# A helical minibinder against Arabidopsis glutathione S-transferase F14

Target, the GST C-terminal domain of Arabidopsis thaliana glutathione S-transferase F14: DPKKRAIMSMWMEVDSNQFLPIASTLIKELIINPYQGLATDDTAVQENKEKLSEVLNIYETRLGESPYLAGESFSLADLHHLAPIDYLLNTDEEELKNLIYSRPNVAAWVEKMKMRPAWLKTVVMKNHIVDLMKQRRLPI

Starting binder, 66 residues: STYEELEKAIKDKASPKKILALVKKIVKEAEALDQDKALESPDSPESYKVVLAFQMAFFARFFEDY

Predicted structure:
């Protein structure tokens, strides 16, 4: 369906240009840098929480109009967001959880995506892989 | 399958090098799939490869940036 594919492509561009850079910075500073024994840049974290709030308002509006970003069914556009969101929700940051879950349409979208069988099965495997890499990267 | 090989390698606590090689192989296999079609069958080996590939590709970005 060319129309659905065009809408998918648009939301994957929003992911690449807006959401992903913000999420990547937050994940780097809050998860990756501490895991590597590096300091967290608190200014970068605060700035990107503010940017995330602005971007999530755009998503809240869209998800009030459509159950998934590209329409009535789950697609690559949704999947591209789920992996970064999972990492953000695995931080100890209550403010990040509140940014996502205080928006009812975003919250409903995240929850139904997390319940998909392929996600449930593979997230356990991903967590094992990440844990093994953390054990190998910690200095003695 | 490559997915089953990865499951076994994790259970057996294989080296990070072996695990990363299997993950890279799964990412390549997922890139060769019709990913939209794979996601239509959410409980299938094809969907597992696609979903895992995106999870791991995102994680790998942080090591390419350093």

The site was mostly helical. Binder helix 4 lay across target residues L20 to I32, L76 to Y87 and A118 to M133. Helices 1 and 2 flanked it around target M125 to R136, while helix 3 and the following loop sat near target F74 and R116.

All structures and binding effects here were computed, and none was measured in a laboratory. Each design was made from, and compared with, the best design so far.

## Helix 4 and its neighbouring helices

The first design carried Y48I, replacing a helix 4 tyrosine that rested against target A118 and K121. Its predicted engagement with the target intensified greatly. Isoleucine kept the same partners, so the contacts did not explain a gain this large, though a compact aliphatic side chain may have fitted there more easily than a ring. Y48I was carried forward.

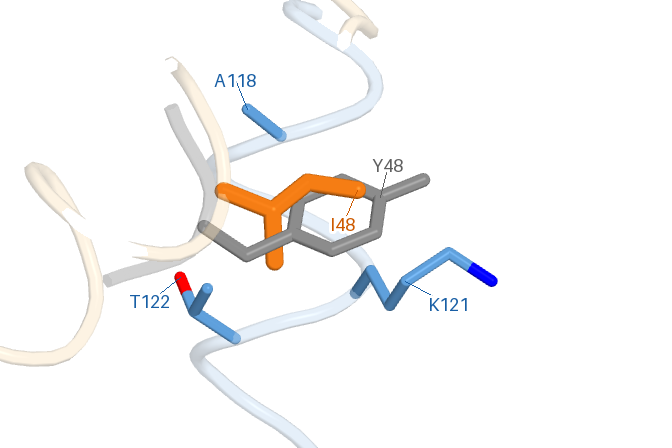
Y48I beside target A118, K121 and T122, with the old side chain gray, the new one orange and target residues blue. These views use one predicted model apiece and draw its polar contacts as dashes; only those that persist from model to model count as bonds in the text.

Next came Y3I, F54R and F58Y. Binder Y3 had touched target K121 and M125, F54 had met target L79, H80 and A83, and F58 had sat among target I27, A83, P84 and Y87. After these substitutions, the binder was predicted to bind much as before, and they were not kept. R54 hydrogen-bonded to target H80 and Y58 to target S24, while I3 only grazed its partners. The new bonds may have just repaid the cost of taking polar groups out of water.

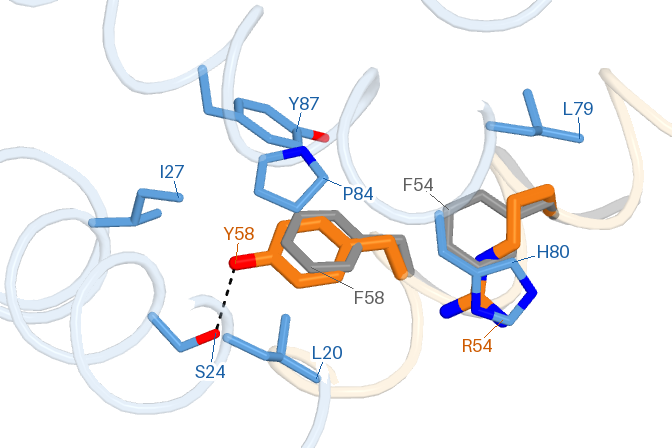
F58Y and F54R with target S24, I27, L79, H80 and Y87.

V23M lengthened a helix 2 residue that touched target I129. The computed effect on binding was unfavorable, so valine stayed. Methionine touched the same target residue, and the contacts offered no clear reason for the drop.

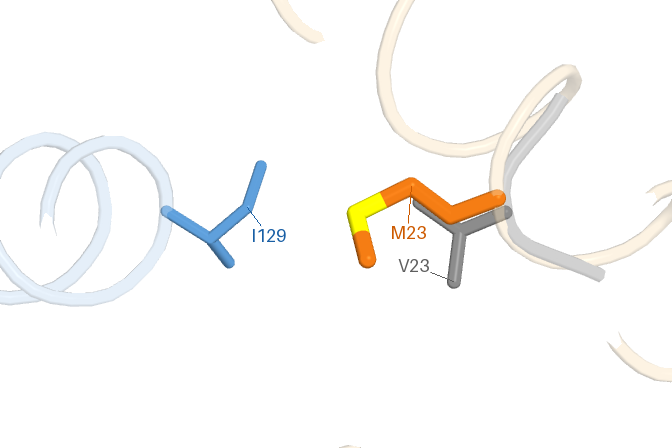
V23M next to target I129.

V51M and Q55M changed the middle of helix 4. Binder V51 had nestled among target L79, A118, W119 and T122, while Q55 had touched target W119 and K126 and hydrogen-bonded to T122. With both in place, the binder was expected to grip more loosely than the best design so far. The methionines reached further, M51 to target F74 and M55 to target A83, D86 and Y87, but the hydrogen bond disappeared. Crowding or the lost bond could have outweighed the extra contact, and neither substitution was retained.

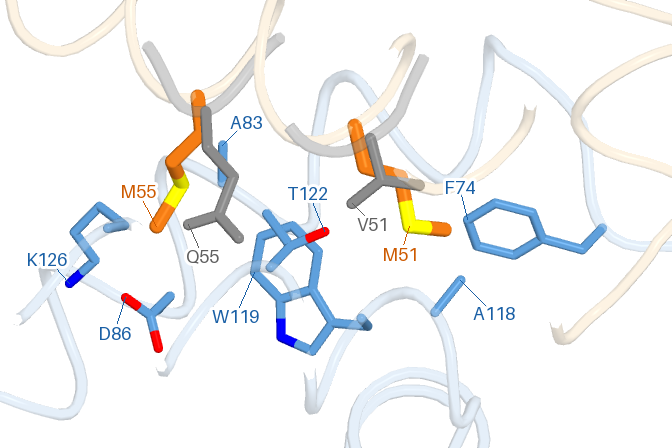
V51M and Q55M among target F74, A83, D86, W119 and T122.

Another design combined Q55V, F58N and F62T. Binder Q55 had bonded to target T122, F58 had covered the patch around target P84 and Y87, and F62 had lain on target S24, I27 and I32. The modelled complex bound far less tightly and was set aside. V55 could not make the side-chain hydrogen bond, N58 kept only target A83, and T62 only target I32. Removing both rings probably uncovered too much hydrophobic surface, although no single substitution could be blamed.

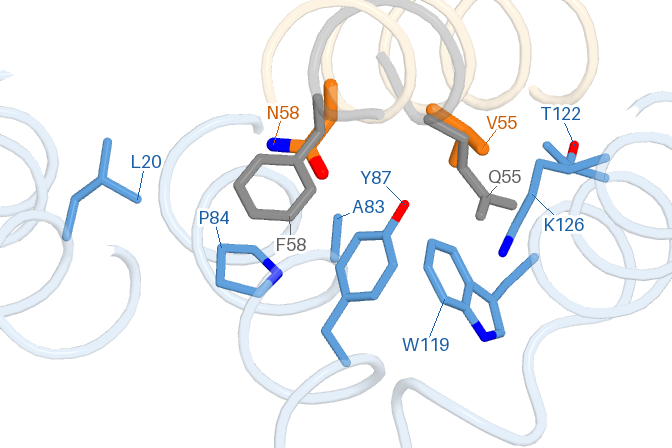
Q55V and F58N with target A83, P84, Y87, W119 and T122.

K13G, F54A and F59I were made together. Binder K13, in a loop, had no lasting target contact; F54 had touched target L79, H80 and A83, and F59 target V130 and M133. The prediction was a better binder. A54 kept only target L79, I59 lay against target K126 and V130, and binder M56, F62 and F63 picked up target K126, K28 and M133, respectively. Smaller side chains may have let helix 4 settle more comfortably. All three were carried forward, with the credit belonging to the set.

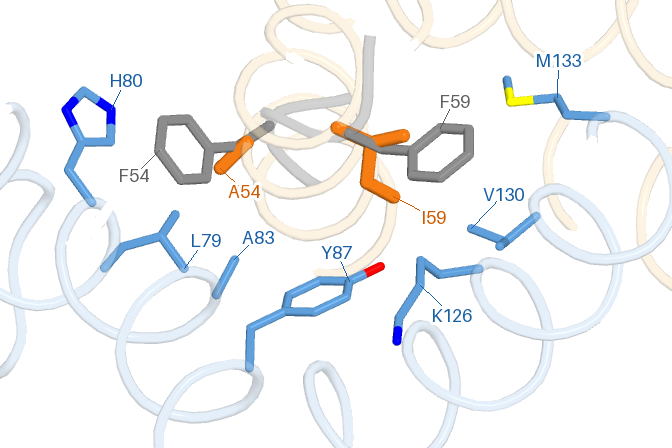
F59I and F54A near target L79, H80, K126, V130 and M133.

I19E, L52Y and A54S followed. Binder I19 had touched target L132, L52 target T122 and M125, and A54 target L79. Predicted engagement remained steady, so the best design so far stood. E19 formed a salt bridge with target R136, Y52 added target K126, and S54 stayed on target L79. Lost hydrophobic contacts with target I129 and V130 may have offset the additions.

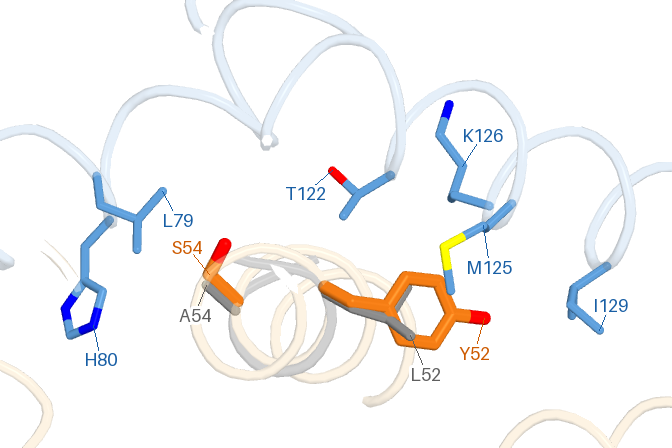
L52Y and A54S beside target L79, T122, M125 and K126.

## Helix 1 and the surface around target M125

I10T put a small polar residue where isoleucine had leaned on target M125 and H128. After this substitution, the binder was expected to bind as before, and it was not adopted. T10 kept only target H128, but binder L6 moved onto target M125, perhaps compensating.

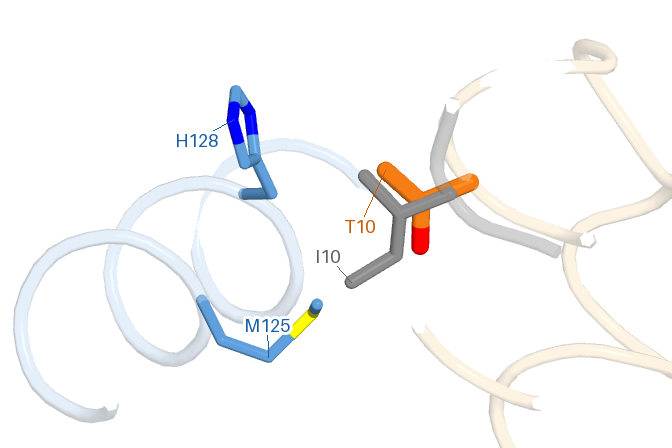
I10T against target M125 and H128.

I10S shortened the same side chain further, again opposite target M125 and H128. The computed call was neutral, and isoleucine stayed. Serine touched target M125 and hydrogen-bonded to H128. Together with threonine, it suggested that this position did not depend on hydrophobic bulk.

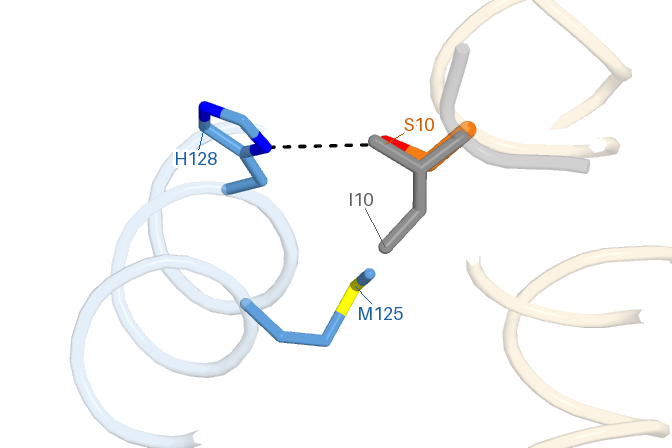
I10S against target M125 and H128.

Y3K was paired with F58Y. Binder Y3 had touched target K121, and F58 target L20, I27, A83, P84 and Y87. Once both were made, the predicted grip was about as tight as before, and neither was kept. K3 shifted to target M125, while Y58 preserved the ring's contacts and again bonded to target S24. The hydroxyl seemed to be accommodated, but neither design containing it showed a net benefit.

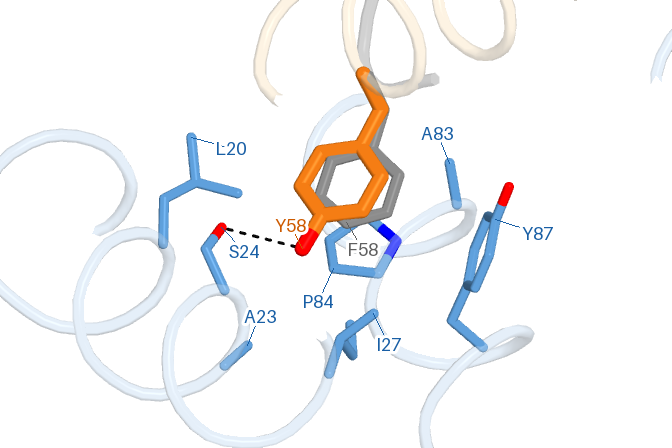
F58Y among target L20, S24, I27, P84 and Y87.

## Helices 3 and 4 and the loop between them

S47F placed a ring on helix 4 where serine had only brushed target A118. The modelled complex bound much less tightly than the best design so far, and serine was retained. F47 reached target F74 and A118, but the backbone hydrogen bonds from binder L39 to target R116 and binder P42 to target A118 were lost. The ring probably acted as a wedge, lifting the neighbouring backbone off the target.

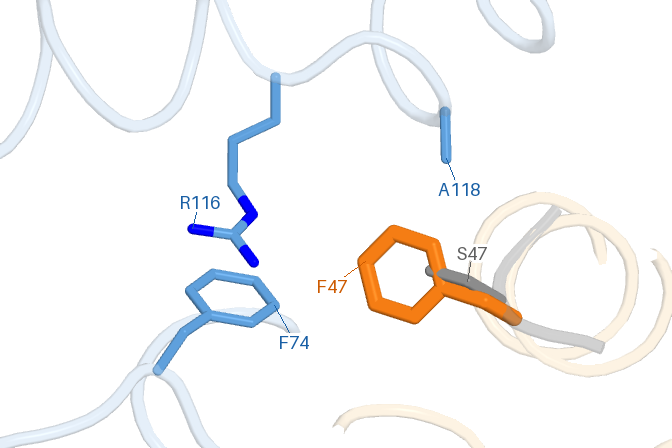
S47F near target F74, R116 and A118.

I10Q and F58L altered the binder's contacts with target M125 and H128 and with the patch spanning target L20 to Y87. This was predicted to be a neutral change and was not taken up. Q10 kept both partners, while L58 let go of target L20 and I27 but held A83, P84 and Y87. An aromatic ring therefore seemed dispensable if a hydrophobic side chain still covered that part of the patch.

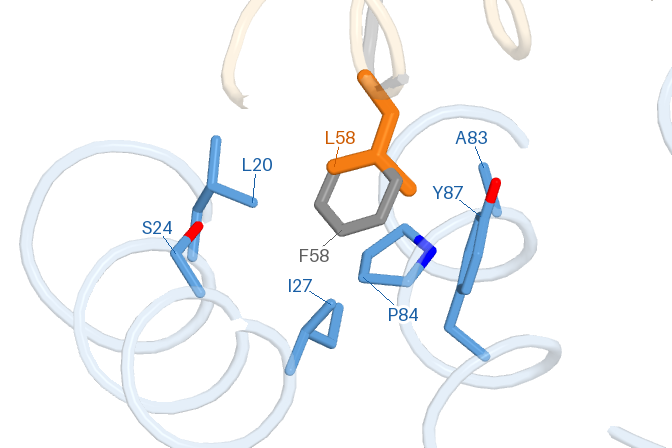
F58L with target L20, I27, A83, P84 and Y87.

I19W and F62H came next. Binder I19 had touched target L132, and F62 target S24, I27, K28 and I32. Computed engagement held level, leaving the best design so far unchanged. W19 reached target M133 and L138, whereas H62 merely skimmed target I27. Either the tryptophan made up for the loss, or F62 mattered less than its contacts implied.

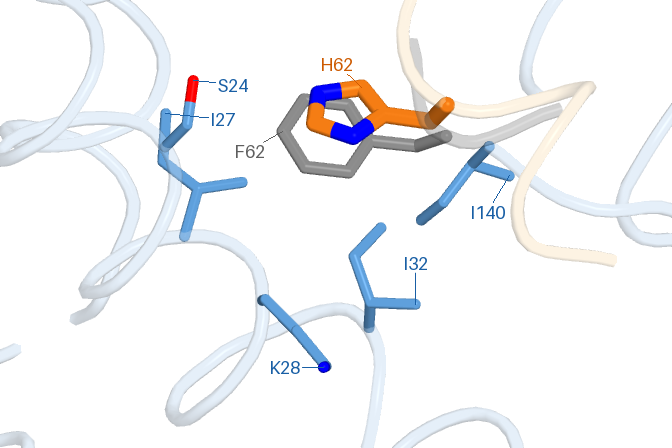
F62H beside target S24, I27, K28 and I32.

I19Y, L39M and D65Q were spread over three helices. Binder I19 had met target L132, and D65 had no stable partner. Binder L39 had lain against target F74, S75, L76 and L79, with its backbone bonded to target R116. After these substitutions, the binder was predicted to bind more loosely, and they were dropped. M39 kept the side-chain contacts but lost the backbone bond. Y19 moved to target H128 and I129 and bonded to the backbone of target M125, and Q65 touched target P139. The missing R116 bond, also lost with S47F, was a plausible but unisolated cause.

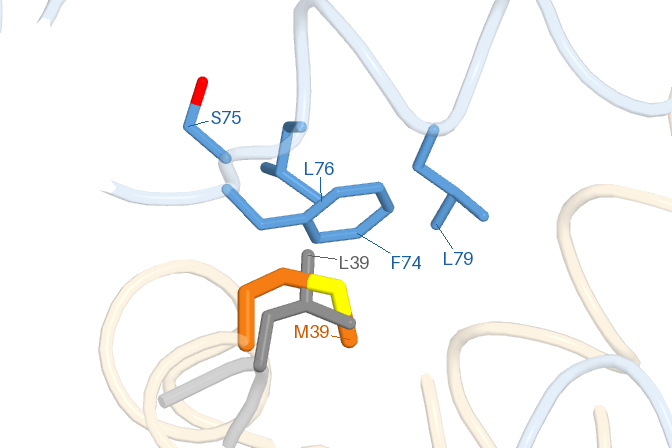
L39M against target F74, S75, L76 and L79.

V51Q put an amide in the pocket that valine had occupied between target L79, A118, W119 and T122. Its predicted effect was unfavorable, so valine remained. Q51 hydrogen-bonded to target R116 but lost target W119 and T122. As the V51M design had also hinted, this pocket probably suited a short, branched hydrophobic residue.

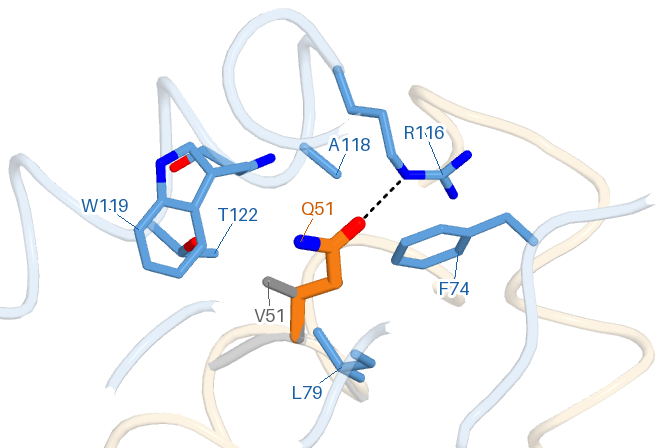
V51Q among target L79, R116, A118, W119 and T122.

V50F and F58V moved bulk along helix 4. Binder V50 had made glancing contact with target L76 and L79, while F58 had spanned target L20, I27, A83, P84 and Y87. With both made, the expected grip was far looser, and the pair was discarded. F50 pressed on target L76 and L79, binder L39 lost target L79, and V58 reached only target Y87. Valine was probably too short for its patch, and the new ring may also have displaced binder L39.

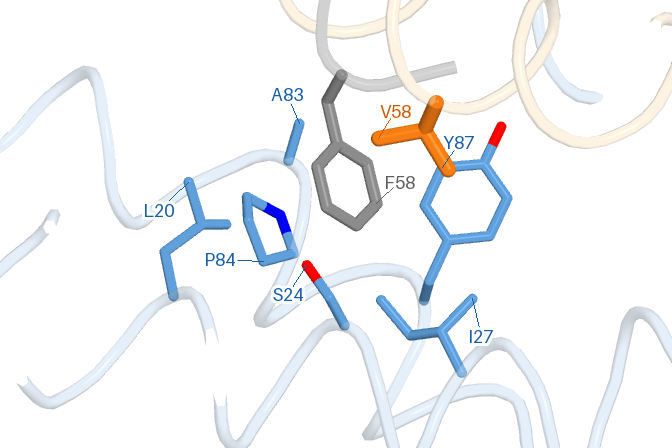
F58V with target L20, I27, A83, P84 and Y87.

## The flanks and the far end of helix 4

V23M was tried again, now with D36V. Binder V23 had touched target I129, and D36, in helix 3, target M8. The modelled complex bound more tightly, and both substitutions were carried forward. M23 now met target M133, while V36 stayed on target M8. Valine plausibly suited that methionine better than a charged aspartate did. However, the binder had changed since V23M was tested alone, so the gain could not be assigned to D36V.

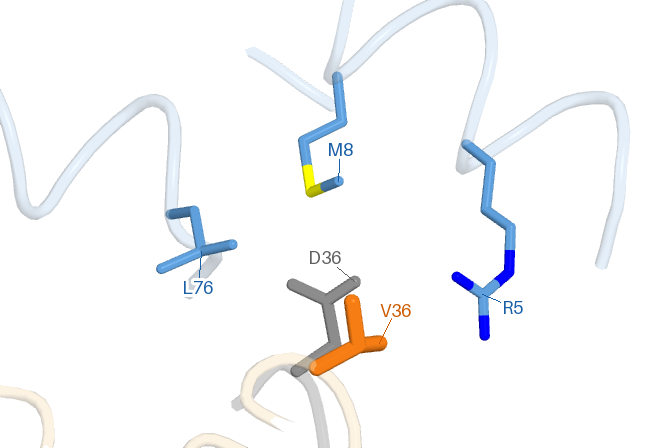
D36V near target R5, M8 and L76.

A14G, P16L and I59K were then combined. The backbone of binder A14 had bonded to target R136, P16 had lightly touched target L138, and I59 had rested on target K126. The prediction was a neutral change, and none was kept. G14 preserved the bond, which needed no side chain, and L16 met target L138 and P139. K59 reached target V130 and I140, bonding to the latter's backbone. These contacts at the end of the target chain may have been too mobile to add much.

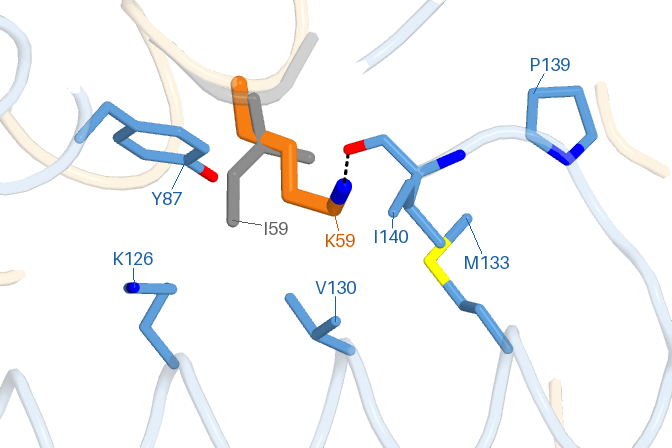
I59K beside target K126, V130, P139 and I140.

L6S, F58W and F62E were made together. Binder L6 had touched target I129, F58 the patch around target P84, and F62 target S24, I27, K28 and I32. Predicted engagement faded sharply, and the design was set aside. The binder shifted on the target: S6 met target M125, W58 lost target L20, and E62 kept only target S24, with a hydrogen bond. An oversized ring, a charge beside hydrophobic residues or the loss of leucine could each have contributed.

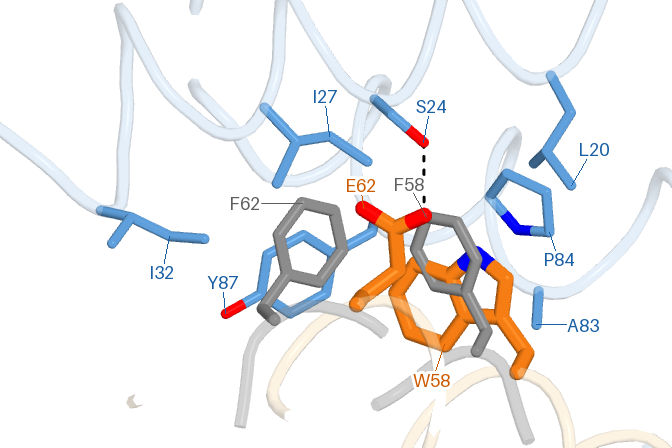
F58W and F62E with target L20, S24, I27, I32 and Y87.

## The whole interface

The best design overall: STYEELEKAIKDGASPKKILALMKKIVKEAEALDQVKALESPDSPESIKVVLAAQMAFIARFFEDY

It carried K13G, V23M, D36V, Y48I, F54A and F59I. It was predicted to bind far better than the start, with a confidently modelled interface.

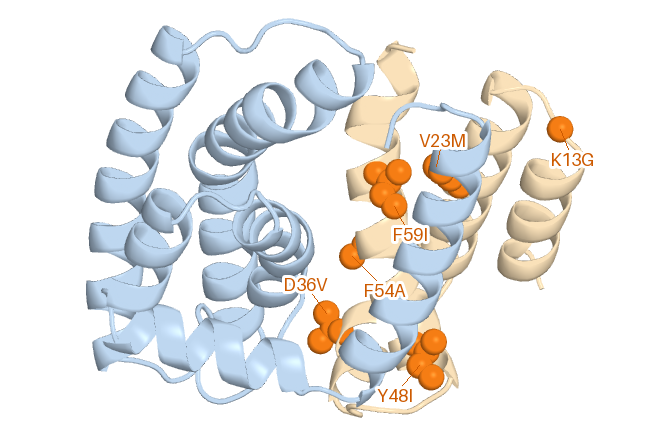
The final complex, with the target pale blue, the binder pale orange and side chains that differ from the start as orange spheres.

The predictions favored an interface carried by binder helix 4, with hydrophobic side chains of the appropriate size. Single substitutions supported isoleucine over tyrosine at 48, valine over glutamine at 51 and a small residue at 47. Combined substitutions suggested keeping Q55 for its bond to target T122, and phenylalanine, tyrosine or leucine at 58 to cover target A83, P84 and Y87. The favored design also had F62 over target I27 and I32, along with A54, I59, M23 and V36, whose benefits were seen only in groups. Binder positions 3 and 10 accepted varied chemistry.

The predictions disfavored bulk at binder position 47, longer side chains at 51, and designs that shrank 58 to valine or asparagine or replaced both F58 and F62. Extra hydrogen bonds and salt bridges were not enough on their own to improve predicted binding, especially where they came at the expense of hydrophobic fit.